# Residue replacements in a minibinder against a Vibrio DUF3168 domain-containing protein

The target was a DUF3168 domain-containing protein from Vibrio.

Target sequence: MALTLVHDKFKALLDTTTGGSAYPVYIPRNASYPAYAFAQDALSRDIDSRLRVTSISTHSFTVFVAHEEYAQCHAAAQALLNKLDQHSDSDFALVLVEDCQDGFDPDMMVYTKTLTITMKHKEQ

Starting binder sequence: MSEEELKARARRRLEAELRRRGLDPSQARWPVEAAYDPDGELFAGAIAILPGPLPLLFRKKVEVNQ

Here is the predicted structure of the unmutated complex.
Amino acid sequence: MALTLVHDKFKALLDTTTGGSAYPVYIPRNASYPAYAFAQDALSRDIDSRLRVTSISTHSFTVFVAHEEYAQCHAAAQALLNKLDQHSDSDFALVLVEDCQDGFDPDMMVYTKTLTITMKHKEQ
Amino acid sequence: MSEEELKARARRRLEAELRRRGLDPSQARWPVEAAYDPDGELFAGAIAILPGPLPLLFRKKVEVNQ
């Protein structure tokens, strides 16, 4: 079957979950908060599964949540965690939120949450 | 220019910025070094998180035309 763009499918899931449009990689300076960005982790792959023509692959993403107020950043990250952790649908057999790390961007003066997400993707 | 070259440039610029600020890049976590090519406008971003009681996040974006 045609190569499935896991990046695009995850962006669609994230946009649906947040009710907005998550940025690729980098939250711009003029973003409205809460703001979200995502990137596919450079270490995310399941080459043995793909070599055996399996219907499941494993991928990793990092999601960034930012807000000017800590409480609102925390609430946005908690909402994402609640929706994404153990999520399953026709594209993803299992989505897990593996980690959530606090942060602060002193140039933008915003609080951040960095979520590490793994998933099992259903290949066609 | 390749995605790999843009990623390396973004990381190098962020490392230089950290050193300019008196920070040690070797202490940073690098949760993402990534590129994106929406409709031929390639860019890359690097993100570093420095450890501490309040971890500090630093970012650098690089575009092909910059």

All structures and binding changes were computed rather than measured, and reflect how each mutant's interface fared in prediction.

## Val32 to Ile and Leu56 to Ile

In the starting binder, the first parent, Val32 touched target Ala39 and Phe64, and Leu56 touched target Phe104. With isoleucine at both positions, predicted association deteriorated sharply. No reliable complex emerged, suggesting that at least one site was sensitive to side-chain shape.

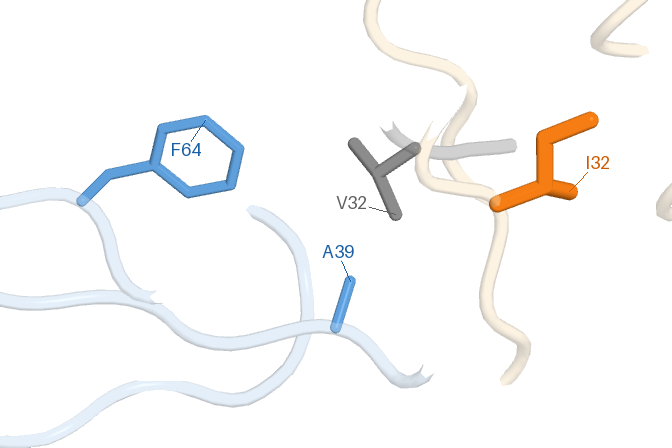
Val32 to Ile beside target Ala39 and Phe64, with the old side chain gray, the new orange and target residues blue. Here and below, any dashes link polar atoms that lie close in one sampled model; a bond that most other predictions lack is treated as absent in the text.

## Ala34 to Glu and Ile47 to Trp

Binder Ala34 lay against target Val25, and Ile47 against target Phe64. The mutant was predicted to bind far less readily and could not be placed confidently. Added charge or bulk may have been incompatible with this hydrophobic surface.

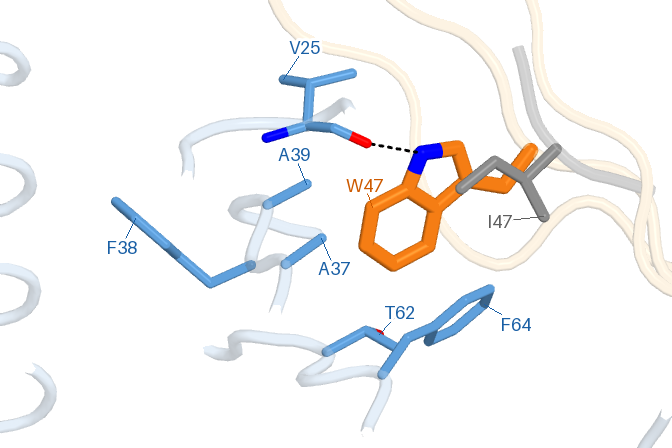
Ile47 to Trp near target Val25, Ala39 and Phe64.

## Glu3 to Ala and Glu33 to Asp

Neither binder glutamate, in the first helix and first strand respectively, had a steady target contact. The predicted consequence for complex formation was a gain, and the mutant became the parent. Ala3 only grazed target Leu3, whereas Asp33 hydrogen-bonded to target His7 and the Gln40 backbone and packed against Val25, Ala39 and Gln40. The shorter acid probably placed its carboxylate better.

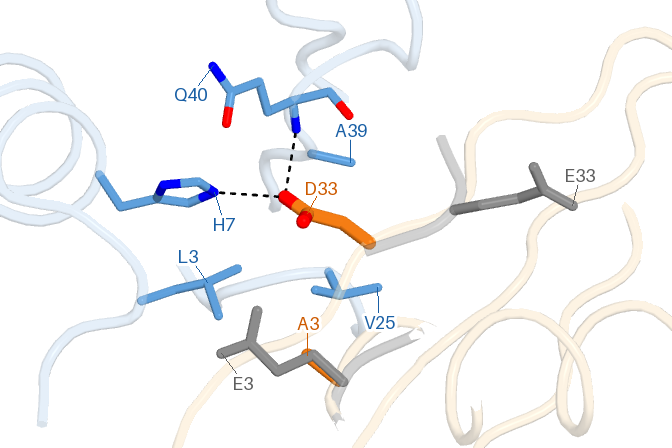
Glu33 to Asp and Glu3 to Ala near target Leu3, His7 and Gln40, with the old binder overlaid on the new pose.

## Arg29 to Ser, Leu56 to Phe, Phe58 to Tyr and Arg59 to Ala

Binder Arg29, Leu56 and Phe58 contacted target Gln101, Phe104 and Pro106, respectively; Arg59 engaged target Tyr26, Ile27, Asp105 and Met108. With these replacements, modelled association deteriorated severely, leaving no dependable pose. Removing both arginines' polar contacts may have contributed.

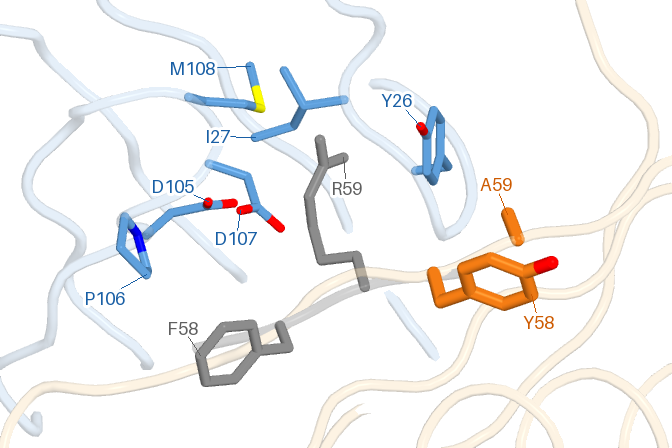
Arg59 to Ala and Phe58 to Tyr, overlaid on the parent's pose, near target Tyr26, Asp105 and Pro106.

## Asp33 to Trp, Ala34 to Met, Ile49 to Lys and Leu54 to Val

Binder Asp33 bonded to target His7 and Gln40, while Ala34 made only marginal contact. Ile49 touched target Thr114, and Leu54 target Gly103 and Phe104. This mutant was expected to bind much less readily. Its placement was uncertain, but tryptophan was unlikely to reproduce the aspartate's hydrogen bonds.

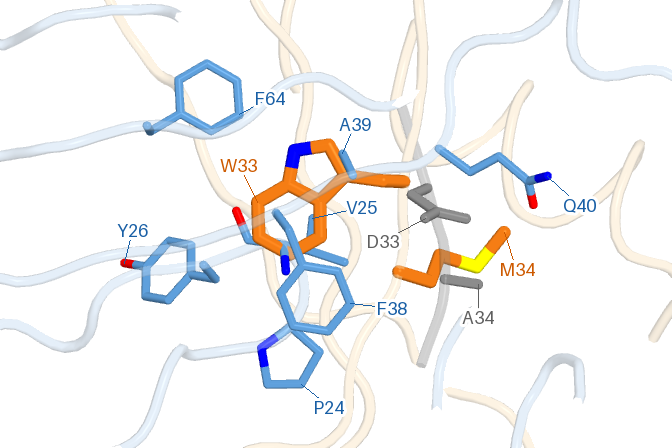
Asp33 to Trp and Ala34 to Met, overlaid on the parent's pose, near target Val25 and Gln40.

## Pro31 to Ile, Asp33 to Val, Ala35 to Val and Tyr36 to Ile

Flanking Asp33 on the binder's first strand, Pro31 touched target Thr62 and Phe64, Ala35 target Pro24, and Tyr36 target Met1. The computed result was a large loss in complex formation. Ile31 kept both contacts, but Val33 lost the hydrogen bonds, Val35 only brushed the target, and Ile36 disengaged. Hydrophobicity alone apparently did not satisfy this region.

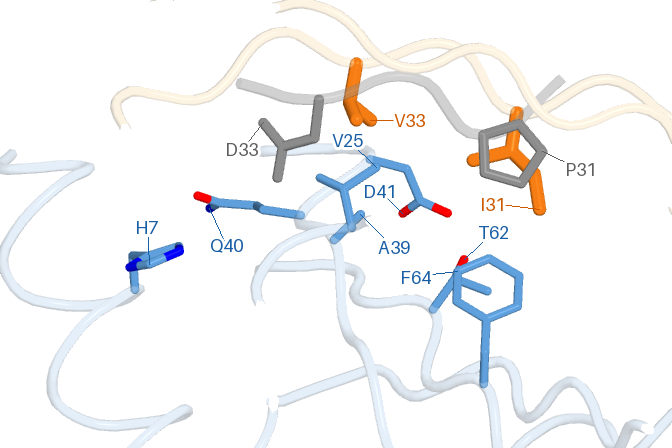
Asp33 to Val and Pro31 to Ile near target His7, Gln40 and Phe64.

## Arg59 to Lys and Lys60 to Tyr

On the binder's third strand, Arg59 touched target Tyr26 and Met108, hydrogen-bonded to the Ile27 backbone and formed a salt bridge with Asp105. Binder Lys60 grazed target Tyr26. With both replaced, predicted association weakened greatly. Lys59 kept the salt bridge and Tyr26 contact but not the backbone bond, and Tyr60 had no steady partner. The pose shifted, separating binder Asp33 from target His7. Conserving charge at position 59 seemed insufficient.

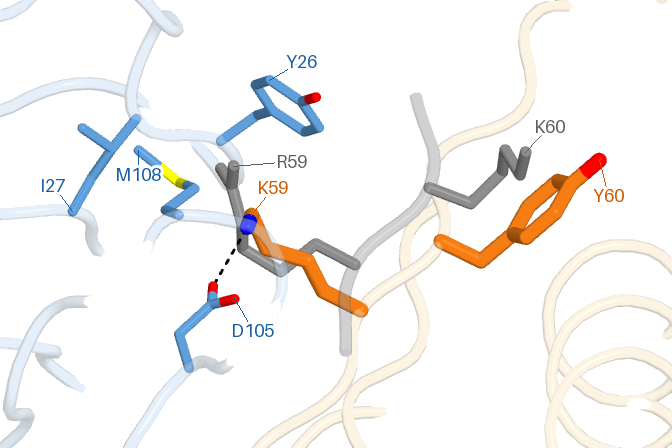
Arg59 to Lys and Lys60 to Tyr near target Tyr26, Ile27 and Asp105.

## Pro31 to Val and Arg59 to Gln

Binder Pro31 rested on target Thr62 and Phe64, while Arg59 linked the target loops carrying Ile27 and Asp105. The mutant was predicted to bind more readily and became the parent. Val31, a residue suited to strands, preserved the packing. Gln59 lost the salt bridge but held target Tyr26 and the Ile27 backbone, suggesting that this hydrogen bond mattered more than charge. Binder Phe43 and Lys61 also gained interactions with target Tyr26.

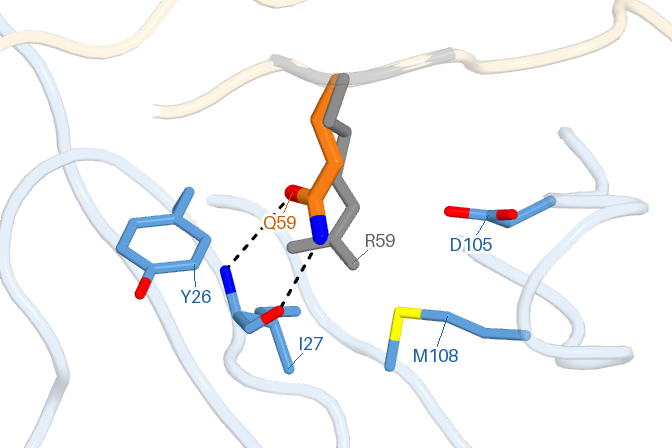
Arg59 to Gln near target Tyr26, Ile27 and Asp105.

## Asp33 to Asn and Pro55 to Lys

Binder Asp33 bonded to target His7 and Gln40; the loop residue Pro55 touched target Asp102 and paired with the Phe104 backbone. Modelled complex formation showed a loss. Asn33 lacked the His7 bond, perhaps because an amide is a weaker acceptor. Lys55 kept the backbone pairing, but neighboring Leu54 lost its packing.

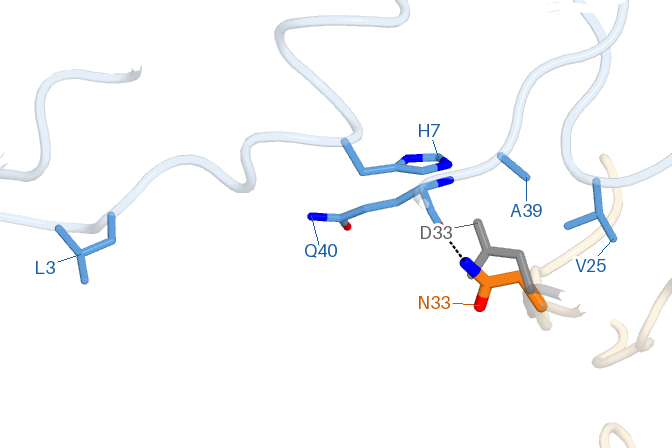
Asp33 to Asn near target His7 and Gln40.

## Ile47 to Val and Asn65 to Asp

Ile47, on the binder's second strand, touched target Phe64; binder Asn65 had no steady partner. With these replacements, predicted association held, and the parent was retained. Val47 still reached Phe64, so the extra methyl group appeared dispensable.

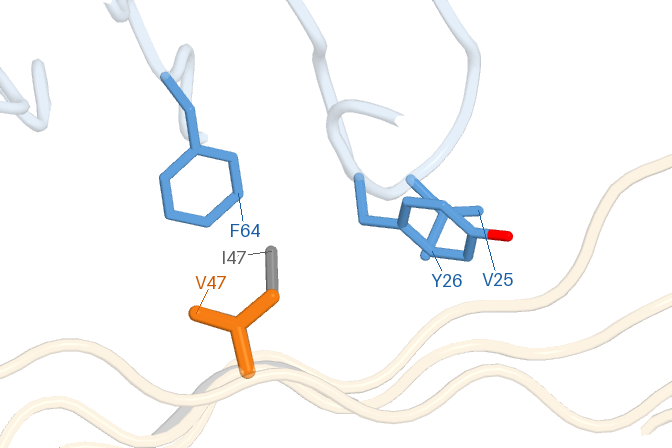
Ile47 to Val near target Val25, Tyr26 and Phe64.

## Ala35 to Gly, Ile47 to Val, Lys61 to Pro and Glu63 to His

Binder Ala35, Ile47 and Lys61 contacted target Pro24, Phe64 and Tyr26, respectively; Glu63 made no lasting contact. The mutant bound more readily in prediction and became the parent. Gly35 skimmed the target, Val47 kept its packing, Pro61 touched Tyr26 without lysine's hydrogen bond, and His63 stayed unengaged. Binder Phe43 gained target Pro24, but it had also done so in the preceding mutant, so the contacts did not explain the improvement.

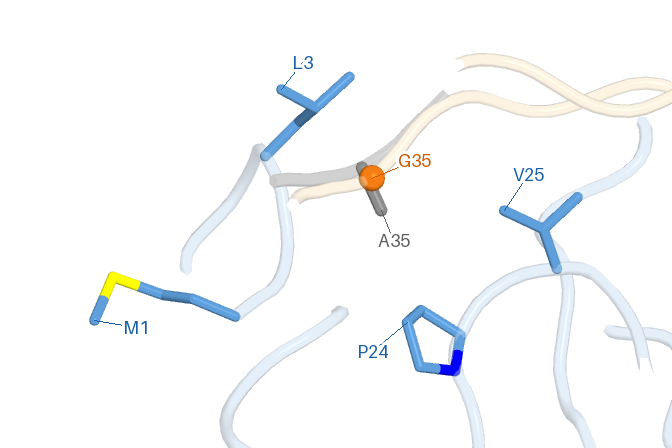
Ala35 to Gly near target Met1, Leu3, Pro24 and Val25.

## Ala3 to Glu and Gly35 to Ala

Binder Ala3 and Gly35, which both grazed target Leu3, were reverted. This made essentially no difference to computed complex formation, and the parent stayed. Ala35 regained target Pro24, and Glu3 had no steady contact. Unless their effects cancelled, neither position had driven the earlier gains.

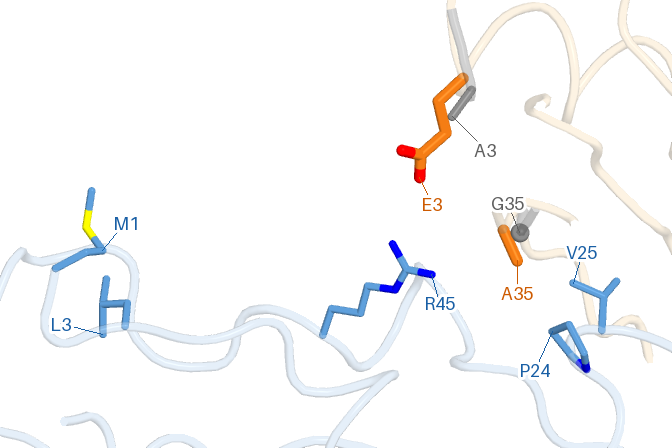
Gly35 to Ala and Ala3 to Glu near target Leu3 and Pro24.

## Val32 to Leu and Pro55 to Glu

Binder Val32 now only brushed target Gln40, while Pro55 lay on target Asp102. With both replaced, modelled association deteriorated. Leu32 remained marginal, and Glu55 added a backbone bond to Asp102. However, binder Arg29 lost its bonds to target Gln101 and Thr116, and binder Glu17 approached the like-charged target Asp107, which together may have outweighed the new bond.

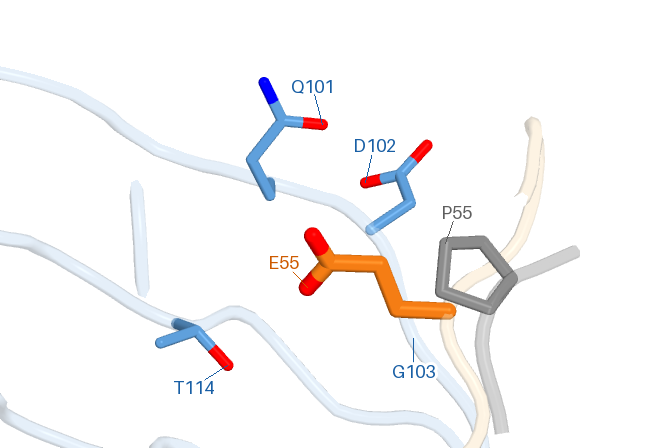
Pro55 to Glu near target Gln101 and Asp102.

## Val31 to Thr, Tyr36 to His, Leu57 to Ile and Phe58 to Leu

Binder Val31 and Leu57 shared target Phe64, and Leu57 also paired with the target's Phe104 backbone. Tyr36 held target Met1 and Leu3, and Phe58 target Pro106. The mutant was predicted to bind far less readily and lacked a credible pose. Reshaping several packing residues together probably spoiled the fit.

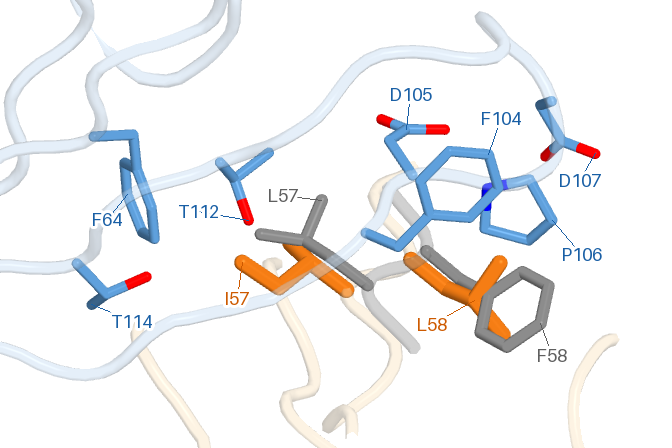
Leu57 to Ile and Phe58 to Leu near target Phe64, Phe104 and Pro106.

## Tyr36 to Leu and Pro55 to Leu

Binder Tyr36 and Pro55 made backbone hydrogen bonds to target Met1 and Phe104, respectively. The predicted effect on complex formation was a large loss. Leu55 kept its bond, whereas Leu36 left target Met1 and Leu3 and merely grazed Pro24. Release of the target's N-terminus was a plausible cause, as was the loss of proline's rigidity.

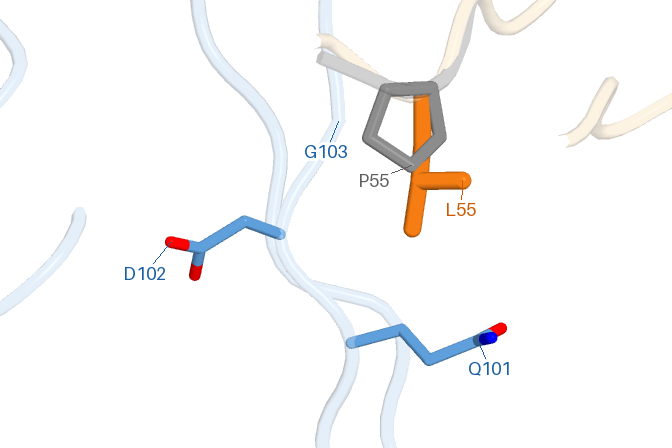
Pro55 to Leu near target Gln101, Asp102 and Gly103.

## Tyr36 to Asn and Phe43 to Tyr

Binder Tyr36 covered target Met1 and Leu3, and Phe43 target Pro24, Val25 and Tyr26. With these replacements, computed association declined. Tyr43 kept its packing and added a bond to the Pro24 backbone, but this apparently could not offset Asn36 losing the N-terminal contacts.

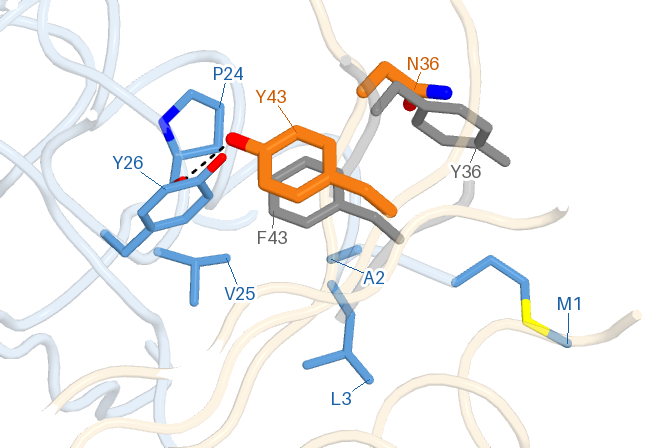
Phe43 to Tyr and Tyr36 to Asn near target Met1, Leu3 and Pro24.

## Ile49 to Trp and Leu56 to Tyr

Binder Ile49 sat against target Thr114, and Leu56 against target Phe104. The mutant was expected to bind much less readily. No trustworthy arrangement was found, possibly because one or both rings crowded the target's strands.

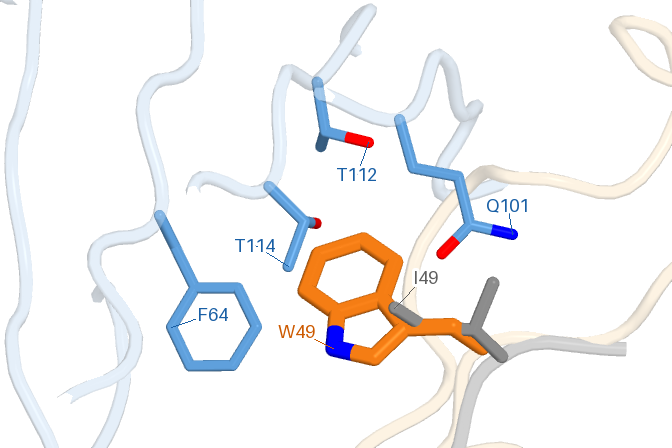
Ile49 to Trp, overlaid on the parent's pose, near target Gln101 and Thr114.

## Arg21 to Ala and Phe43 to His

Arg21, in the binder's first helix, formed a salt bridge with target Asp107, and Phe43 spanned target Pro24 to Tyr26. The modelled consequence was a loss in complex formation. Ala21 had no steady contact, while His43 bonded to the target's Pro24 backbone but left Val25. Either the missing charge pair or the reduced packing could have been responsible.

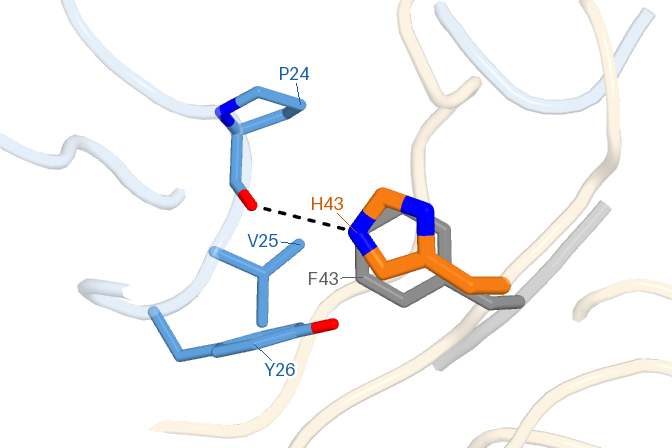
Phe43 to His near target Pro24, Val25 and Tyr26.

## The final design and the target's preferences

The best design carried Glu3 to Ala, Pro31 to Val, Glu33 to Asp, Ala35 to Gly, Ile47 to Val, Arg59 to Gln, Lys61 to Pro and Glu63 to His. Its interface was modelled confidently, and its predicted binding far exceeded that of the starting binder.

Final binder sequence: MSAEELKARARRRLEAELRRRGLDPSQARWVVDAGYDPDGELFAGAVAILPGPLPLLFQKPVHVNQ

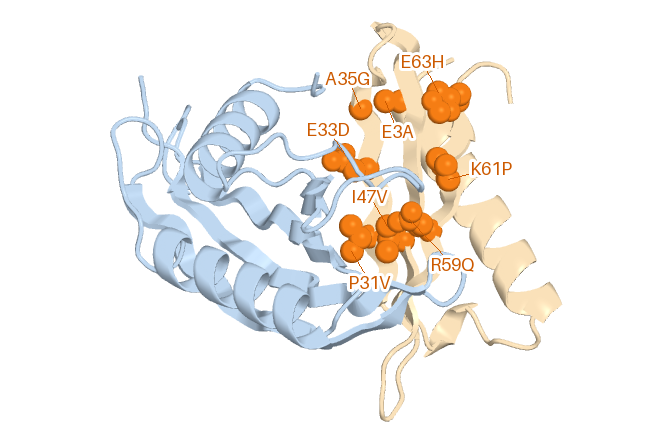
The final complex, with the target pale blue, the binder pale orange and replaced side chains as orange spheres.

The predictions favored moderately sized aliphatic residues against the target's strands: binder Val31, Val47 (or Ile) and Leu57 around target Phe64, Ile49 on target Thr114, and Leu54 and Leu56 on target Phe104. Binder Pro55 and Leu57 paired with the Phe104 backbone. Aromatic residues suited the target's loops, with Tyr36 at target Met1 and Leu3, Phe43 across target Pro24 to Tyr26, and Phe58 on target Pro106.

The favored polar contacts joined binder Asp33 to target His7 and Gln40, Gln59 to the target's Ile27 backbone, Arg29 to target Gln101 and Thr116, and Arg21 to target Asp107.

Because replacements were always combined, individual roles remained inferences. Within that limit, the predictions argued against large rings at binder positions 47, 49 and 56, against replacing Asp33, Tyr36 or Pro55, and against sacrificing the hydrogen bond from position 59 to the target's backbone.